# Editing a helical minibinder against a transcriptional regulator from Bacilli

The target is a transcriptional regulator from Bacilli, or possibly one domain of it.

Target sequence: MKQKQYAKIIREKRKALGWTQKELAEKIFSTQQAVARWENSVTEPNLESLTALSKALGVPVSHFLDEEMVEAEEDFLTLYRSLSPHDRERTIDYMKLLKKQESERNNFFTY

Starting binder sequence: SASEELEREIEITESELAVAFLAFMRYLRRRRDGSLSPEERRRIERQIDEAFDAMSDAGRRLNELERAQ

Structure prediction before any mutation:
Amino acid sequence: MKQKQYAKIIREKRKALGWTQKELAEKIFSTQQAVARWENSVTEPNLESLTALSKALGVPVSHFLDEEMVEAEEDFLTLYRSLSPHDRERTIDYMKLLKKQESERNNFFTY
Amino acid sequence: SASEELEREIEITESELAVAFLAFMRYLRRRRDGSLSPEERRRIERQIDEAFDAMSDAGRRLNELERAQ
Repeated sequence: MKQKQYAKIIREKRKALGWTQKELAEKIFSTQQAVARWENSVTEPNLESLTALSKALGVPVSHFLDEEMVEAEEDFLTLYRSLSPHDRERTIDYMKLLKKQESERNNFFTY
Repeated sequence: SASEELEREIEITESELAVAFLAFMRYLRRRRDGSLSPEERRRIERQIDEAFDAMSDAGRRLNELERAQ
């Protein structure tokens, strides 16, 4: 039997708050059907849904992820916390450049 | 308490930042796949933009929360 980590955490935290699936769905502007499918490991929540679930349930997004992803999160945050506010901004600026880099290299003339 | 709520909000925001960063990096790697269809490429570009925006917003919010400490 293969229950996904996100499914377990959604169900446990929702029940701890005393909410039905419908009540959780309403708080995150989703449907009861979507919540049921997540809790039964039928579908995986996307980033937007995980963020909304995190805020509604009071749980960091990482708690919905498997152990490997949690370790990667901790490694990233260790580095990020070590940076000054100015260096954090430079890091984000560099990632914006990475976002553009591949499309410019492909050199397609499609405007 | 107010202090405990602030610390929890920081933790949640840090998690948002990290997960958005990891998603961003994963989508960048997928974009380098030479076998993507045009539809898949468009979807990946949207996902990259969304992950970047989430990461940037979380970073900005984290700076604000840390100043409030």

All structures and binding changes described here are predictions of a computational model, not experimental observations.

## Around target P60 and V61

The first mutant pairs V19→Y with F52→Y in the binder, and computed binding goes up. On helix 1, V19 reaches only target V61, whereas the tyrosine also lies against target L47, L50, L65 and M69. On helix 2, Y52 meets the same target residues as the phenylalanine: I92, M95, K96 and K99. Binder S15 loses a hydrogen bond to target S62. Fuller coverage of the hydrophobic patch around position 19 is a plausible explanation, although this mutant does not separate the edits. Both are carried forward.

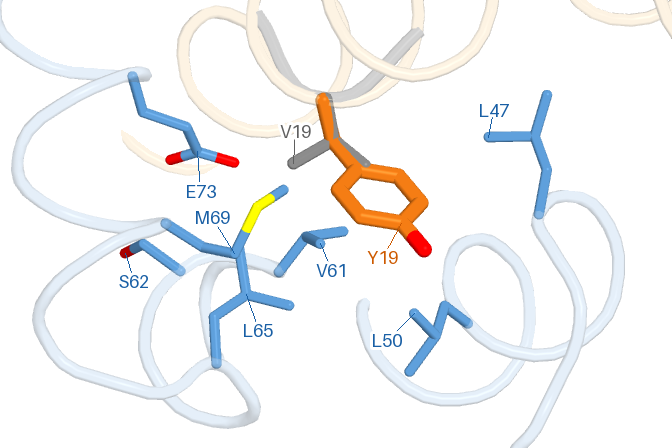
V19→Y among target L47, L50, V61, L65 and M69, with the old side chain in gray, the new one in orange and target residues in blue. Each close-up shows one of several predicted models, with close polar atoms joined by dashes; the text follows the consensus of the predictions, so the two can differ.

S15→Q is predicted to be deleterious. The serine nestles against target P60 and V61 and hydrogen-bonds to the backbone of V61 and S62. Glutamine keeps no lasting contact, and binder I12 comes away from P60 too. The helix probably runs so close to the target backbone here that a short hydroxyl fits where a longer amide cannot. S15 stays.

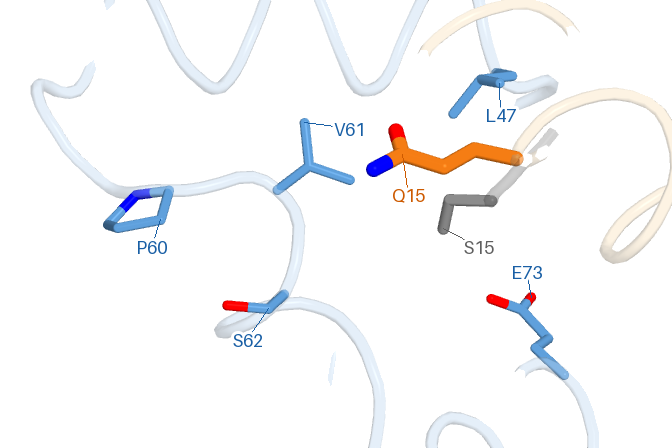
S15→Q beside target P60, V61, S62 and E73.

With E11→Q, predicted binding is reduced, so the glutamate is retained. E11 rests against target P60, while glutamine only grazes it. The edit removes a charge with little change in shape, but E11 has no salt bridge with the target to lose, and the contacts do not explain why the packing loosens.

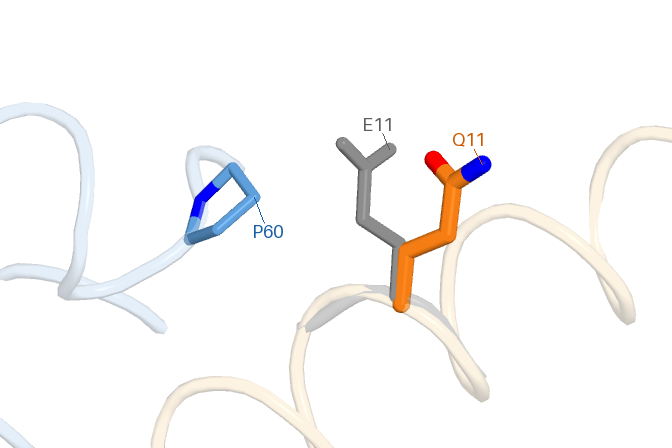
E11→Q next to target P60.

## Helix 2 beside target Y80 and E89

The G59→H mutant ranks higher and becomes the best design so far. Glycine hardly reaches target Y80. Histidine hydrogen-bonds to target Y80 and E89 and lays its ring against R88 and I92. An imidazole offers both polar nitrogens and a flat face, which seems to suit this mixed surface. Replacing a glycine may also steady the helix.

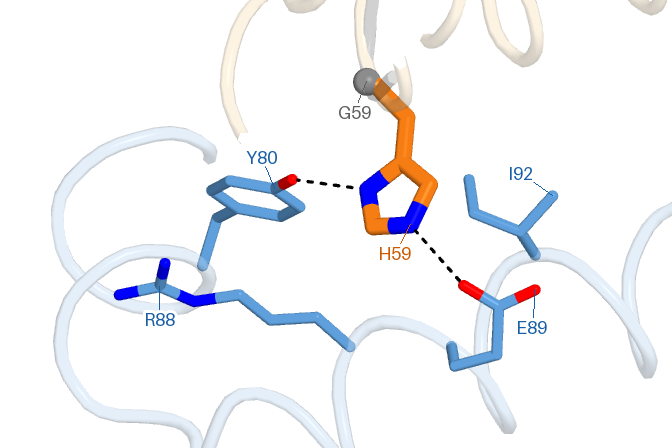
G59→H with target Y80, R88, E89 and I92.

Changing the same position again, H59→S, sends computed binding down. Serine keeps the hydrogen bond to target Y80 and the contact with I92, but reaches neither E89 nor R88. Farther off, binder S15 loses its hydrogen bond to target E73. The bond to Y80 thus appears insufficient to match what the larger ring provides, and H59 is kept.

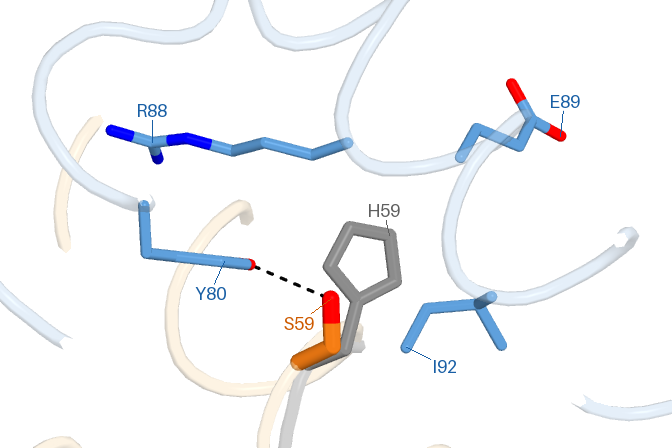
H59→S with target Y80, R88, E89 and I92.

## Along the faces of both helices

When E11→Y, E16→P, L17→A and A51→L are combined, the modelled interface deteriorates sharply, and the set is dropped. Beforehand, binder E11 touches target P60, E16 touches T51, L17 lies against F76 and Y80, and A51 skims L47. The mutant cannot be placed on the target with confidence, so there are no new contacts to read. Proline could disrupt helix 1, and alanine would leave the aromatic patch less covered, but no single edit can be blamed.

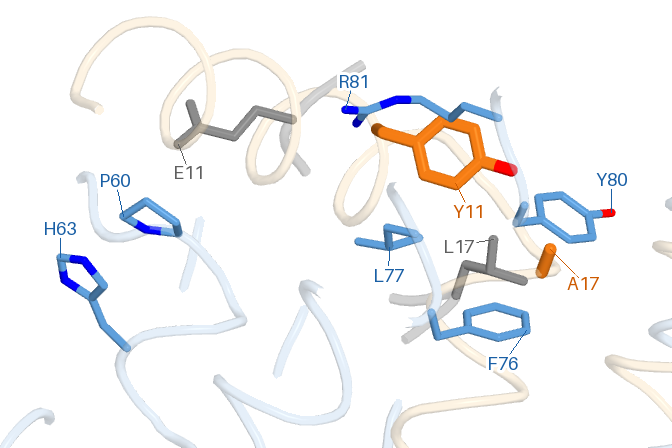
The sites of E11→Y and L17→A, with target P60, F76, L77 and Y80.

The combination of E45→Q, Y52→F, M55→A and Q69→R is predicted to be neutral and is not adopted. Binder Q45 preserves the hydrogen bond to target Q101 and adds another to the backbone of K99. F52 covers the same residues as the tyrosine, A55 keeps only a trace of the methionine's contact with target I92 and M95, and position 69 stays out of the interface. The hydroxyl of Y52 and the long side chain of M55 look dispensable, though gains and losses could be cancelling.

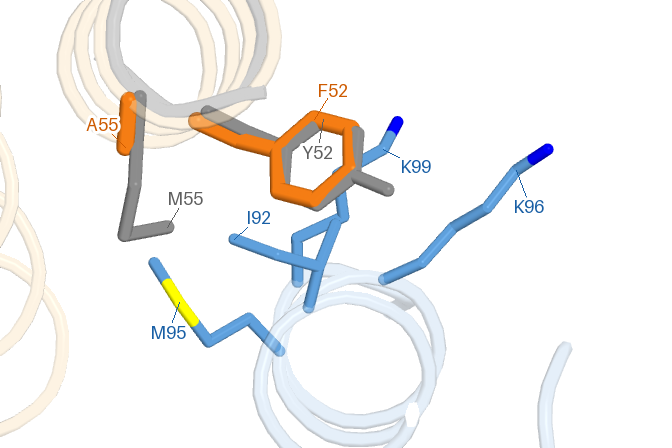
Y52→F and M55→A opposite target I92, M95, K96 and K99.

A mutant carrying E14→D, F24→Y, L28→T and D49→G ranks far lower and is discarded. Binder D14 retains the contact with target L77 and the salt bridge to R81. Y24 gains hydrogen bonds to the backbone of target M95 and K99, but both it and T28 give up contact with L98, and G49 forfeits the salt bridge to K99. Binder R31 also loses its hydrogen bond to L98, and E45 its bond to Q101. New contacts, including those of binder R31 and R32 with target E102, do not compensate. The combined losses around L98 and K99 are a likely cause, perhaps worsened by a glycine within helix 2.

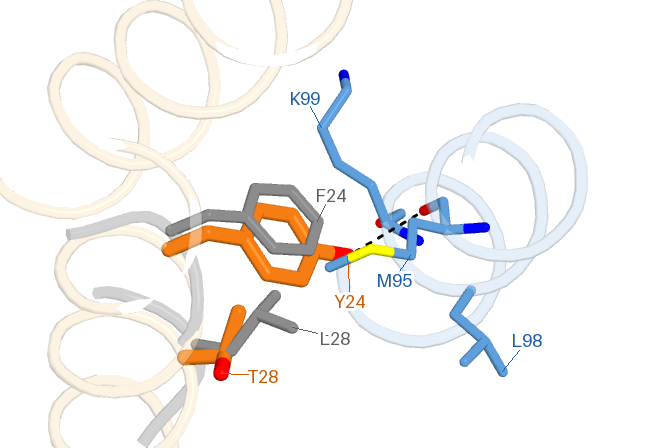
F24→Y and L28→T near target M95, L98 and K99.

A51→Q on its own greatly reduces predicted binding, and the alanine stays. Locally little seems to happen, as a glancing contact with target L47 is exchanged for one with N46. On the other helix, however, binder E11 and I12 both leave target P60, and I12 leaves G58 as well. The longer side chain may disturb how the helices sit on the target. A residue that makes almost no contact can still matter, perhaps just by being small.

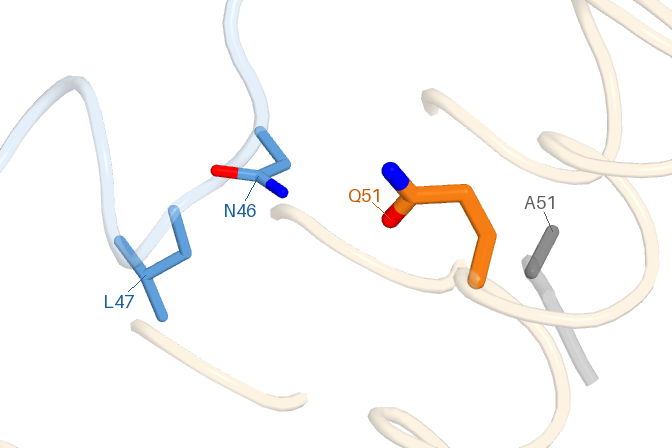
A51→Q beside target N46 and L47.

Together, E16→S, I48→L, E50→K and Y52→V lower computed binding, so none is kept. Binder K50 forms a salt bridge with target E48, which the glutamate could not, and L48 still meets target K99. Against that, S16 loosens the contact with target T51, and V52 holds only K96, abandoning I92, M95 and K99. Binder F24 also slips off target L98. An added charge pair apparently cannot repay the lost packing, much of which came from the aromatic ring.

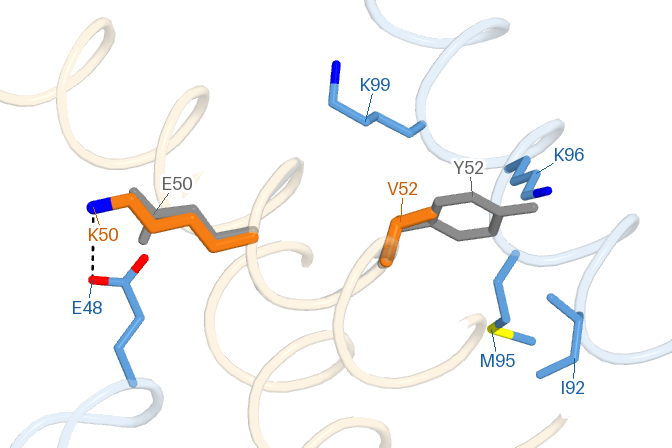
Y52→V and E50→K with target E48, I92, M95, K96 and K99.

## Helix 1 across target E73 and F76

The mutant with E11→D, I12→E, L22→F and E45→D ranks below the best design so far and is set aside. Binder F22 adds target M69 and F76 to the leucine's contacts with A72 and E73. But the whole binder shifts: D11 and E12 leave the target's G58–P60 loop, S15 loses its hydrogen bonds, and D45 no longer reaches target Q101, while L28, R31 and R32 engage target E102. Releasing the loop probably outweighs these gains. Either the new charge at 12 or the bulk at 22 could contribute to the movement.

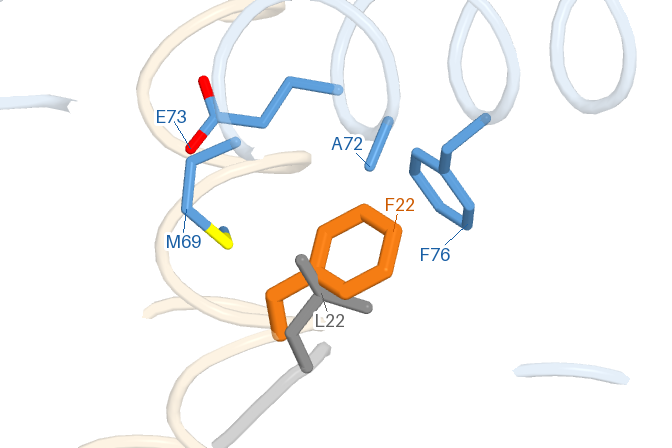
L22→F among target M69, A72, E73 and F76.

L17→V with A18→L is predicted to be strongly deleterious, and the pair is rejected. Binder L17 ordinarily covers target F76 and Y80, and A18 tucks against E73, F76 and L77. After the edits, no reliable binding arrangement emerges. A space that suits a methyl group may well be too tight for leucine, while valine has less reach than the leucine it replaces and is less comfortable in a helix. Either or both could be responsible.

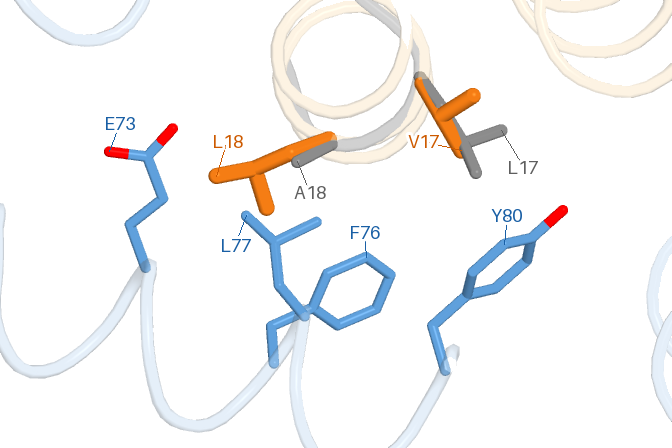
The sites of A18→L and L17→V, with target E73, F76, L77 and Y80.

## The target's L47–K55 helix and the surrounding interface

With E16→I, E39→R, E50→T and M55→A, the modelled interface improves, and all of them are carried forward. Binder I16 keeps the contact with target T51 and extends to K55. T50 settles against target E48, where the glutamate had only brushed L47. A55 touches target M95 but no longer I92, and position 39 has no regular partner before or after. Elsewhere, binder H59 fits more closely against target E89, and E45 loses its bond to Q101. More nonpolar contact at 16 and removal of an acid near E48 could both help, but neither is tested alone.

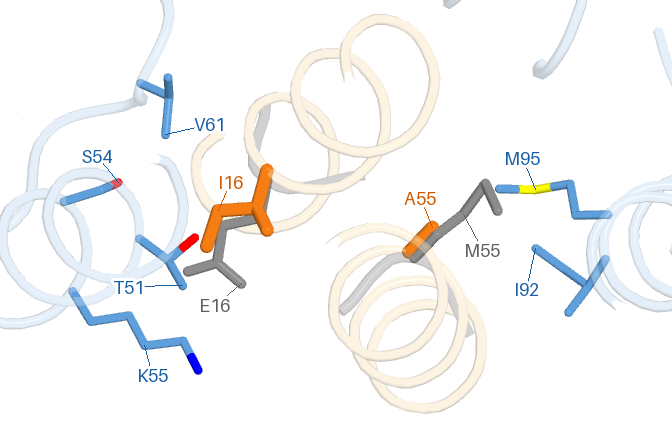
E16→I and M55→A with target T51, K55, I92 and M95.

Computed binding falls steeply with L28→V and L62→A, so both leucines remain. Position 28 trades target L98 for E102, and position 62 loses target Y80. The binder moves, bringing its E14 against target Y80 and R81 and its L17 against I92, while its E11 and I12 lift off the P60 loop. The leucines lie toward opposite ends of the binder and may jointly fix its orientation.

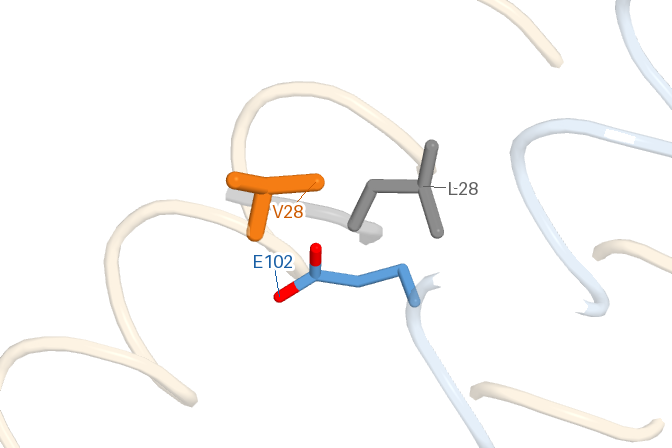
L28→V near target E102, with the old binder superimposed on the new pose.

A20→G leaves predicted binding essentially unchanged. Alanine and glycine alike make only marginal contact with target L47, and binder I12 picks up target S54. The methyl group seems to contribute little to the interface, and the best design so far keeps A20.

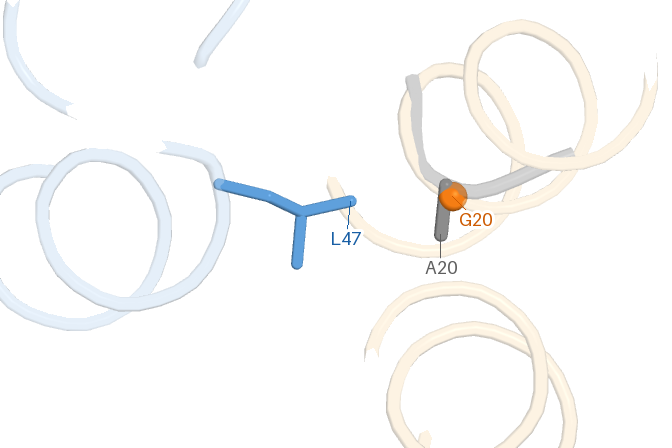
A20→G beside target L47.

Y19→A, F21→D, M25→L and L62→V produce a mutant that ranks much lower and is not pursued. Its placement on the target is uncertain, so only the former contacts can guide interpretation. Binder Y19 fills the patch around target L47, L50 and V61, F21 spans target F76 and M95, and L62 leans on Y80, while M25 has no consistent partner. Stripping away both rings and putting a carboxylate against a nonpolar surface would be expected to be costly, though the share of each edit is unknown.

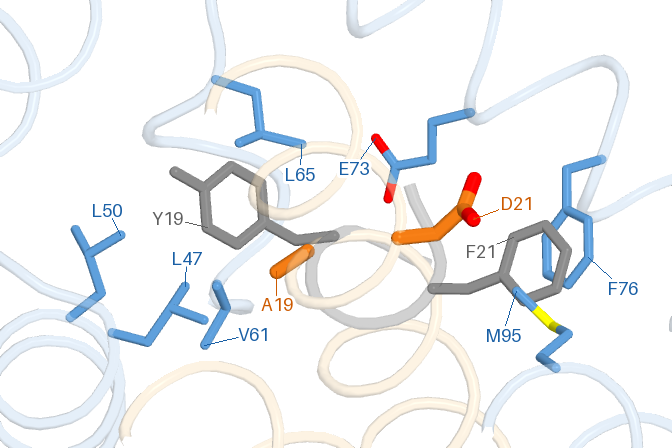
The sites of Y19→A and F21→D, with target L47, L50, V61, L65, F76 and M95.

E11→K with N63→Y is predicted to be neutral, and neither is taken up. Lysine makes lighter contact with target P60 than glutamate does, and tyrosine loses the asparagine's faint contact with target E89. This tempers the earlier result with E11→Q: at least in this background, position 11 does not seem to need a negative charge. The contacts do not explain why the two mutants fare differently.

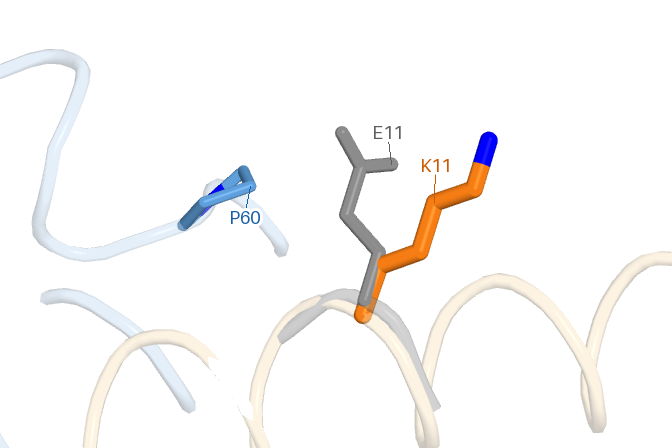
E11→K next to target P60.

After I16→L and R26→K, computed binding stays about level, and the best design so far stands. Binder L16 holds target T51 but not K55, K26 loses the arginine's slight contact with target M69, and S15 eases away from V61. The contact with K55 therefore looks optional, with either aliphatic side chain acceptable at 16.

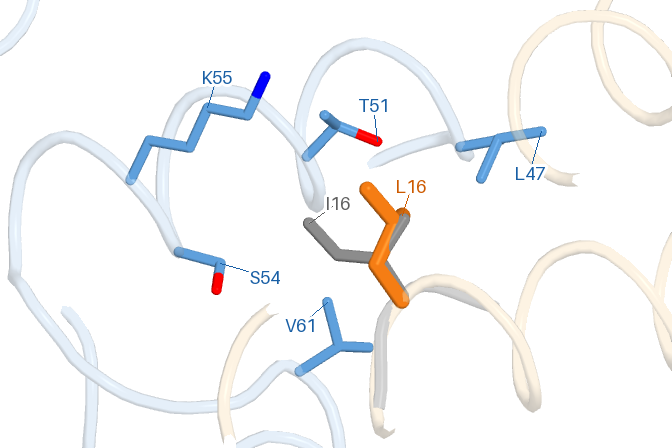
I16→L among target L47, T51, S54, K55 and V61.

## The interface as a whole

The overall best design carries E16→I, V19→Y, E39→R, E50→T, F52→Y, M55→A and G59→H. It ranks far higher than the starting binder, and its interface is predicted with confidence.

Final binder sequence: SASEELEREIEITESILAYAFLAFMRYLRRRRDGSLSPRERRRIERQIDTAYDAASDAHRRLNELERAQ

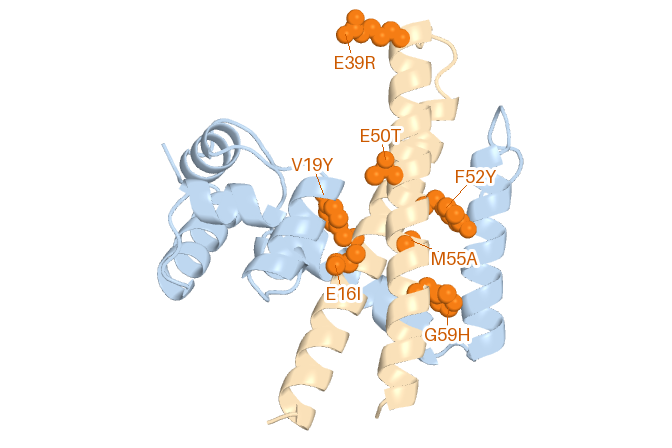
The final complex, with the target in pale blue, the binder in pale orange and side chains that differ from the start as orange spheres.

The predictions favor a binder whose helix 1 presents a long, mostly nonpolar face with large and small residues in particular places. That means a large aromatic at 19 for the patch around target L47, L50 and V61, and hydrophobic side chains at 17 and 21 for target F76, Y80 and M95. Serine is favored at 15 for bonding to the target backbone, and probably alanine at 18. At one end, binder I12 covers the target's P60 loop, with isoleucine or leucine at 16 nearby. At the other, binder F24 and L28 cover target L98.

On helix 2, the clearest preferences are histidine at 59, reaching target Y80 and E89, and alanine over glutamine at 51. Combined edits also point to tyrosine or phenylalanine at 52 and leucine at 62, while 55 tolerates alanine. Binder E14, D49 and E66 supply modelled salt bridges to target R81, K99 and R88, though their individual value is untested.

The predictions disfavor longer side chains at 15 and 51 and, on the less direct evidence of combined edits, bulk at 18, acids at 12 or 21, proline within helix 1, and trimming of the large residues at 17, 19, 28, 52 and 62. Added contacts appear useful only while the binder stays seated on both the P60 loop and the hydrophobic surface running from F76 to L98.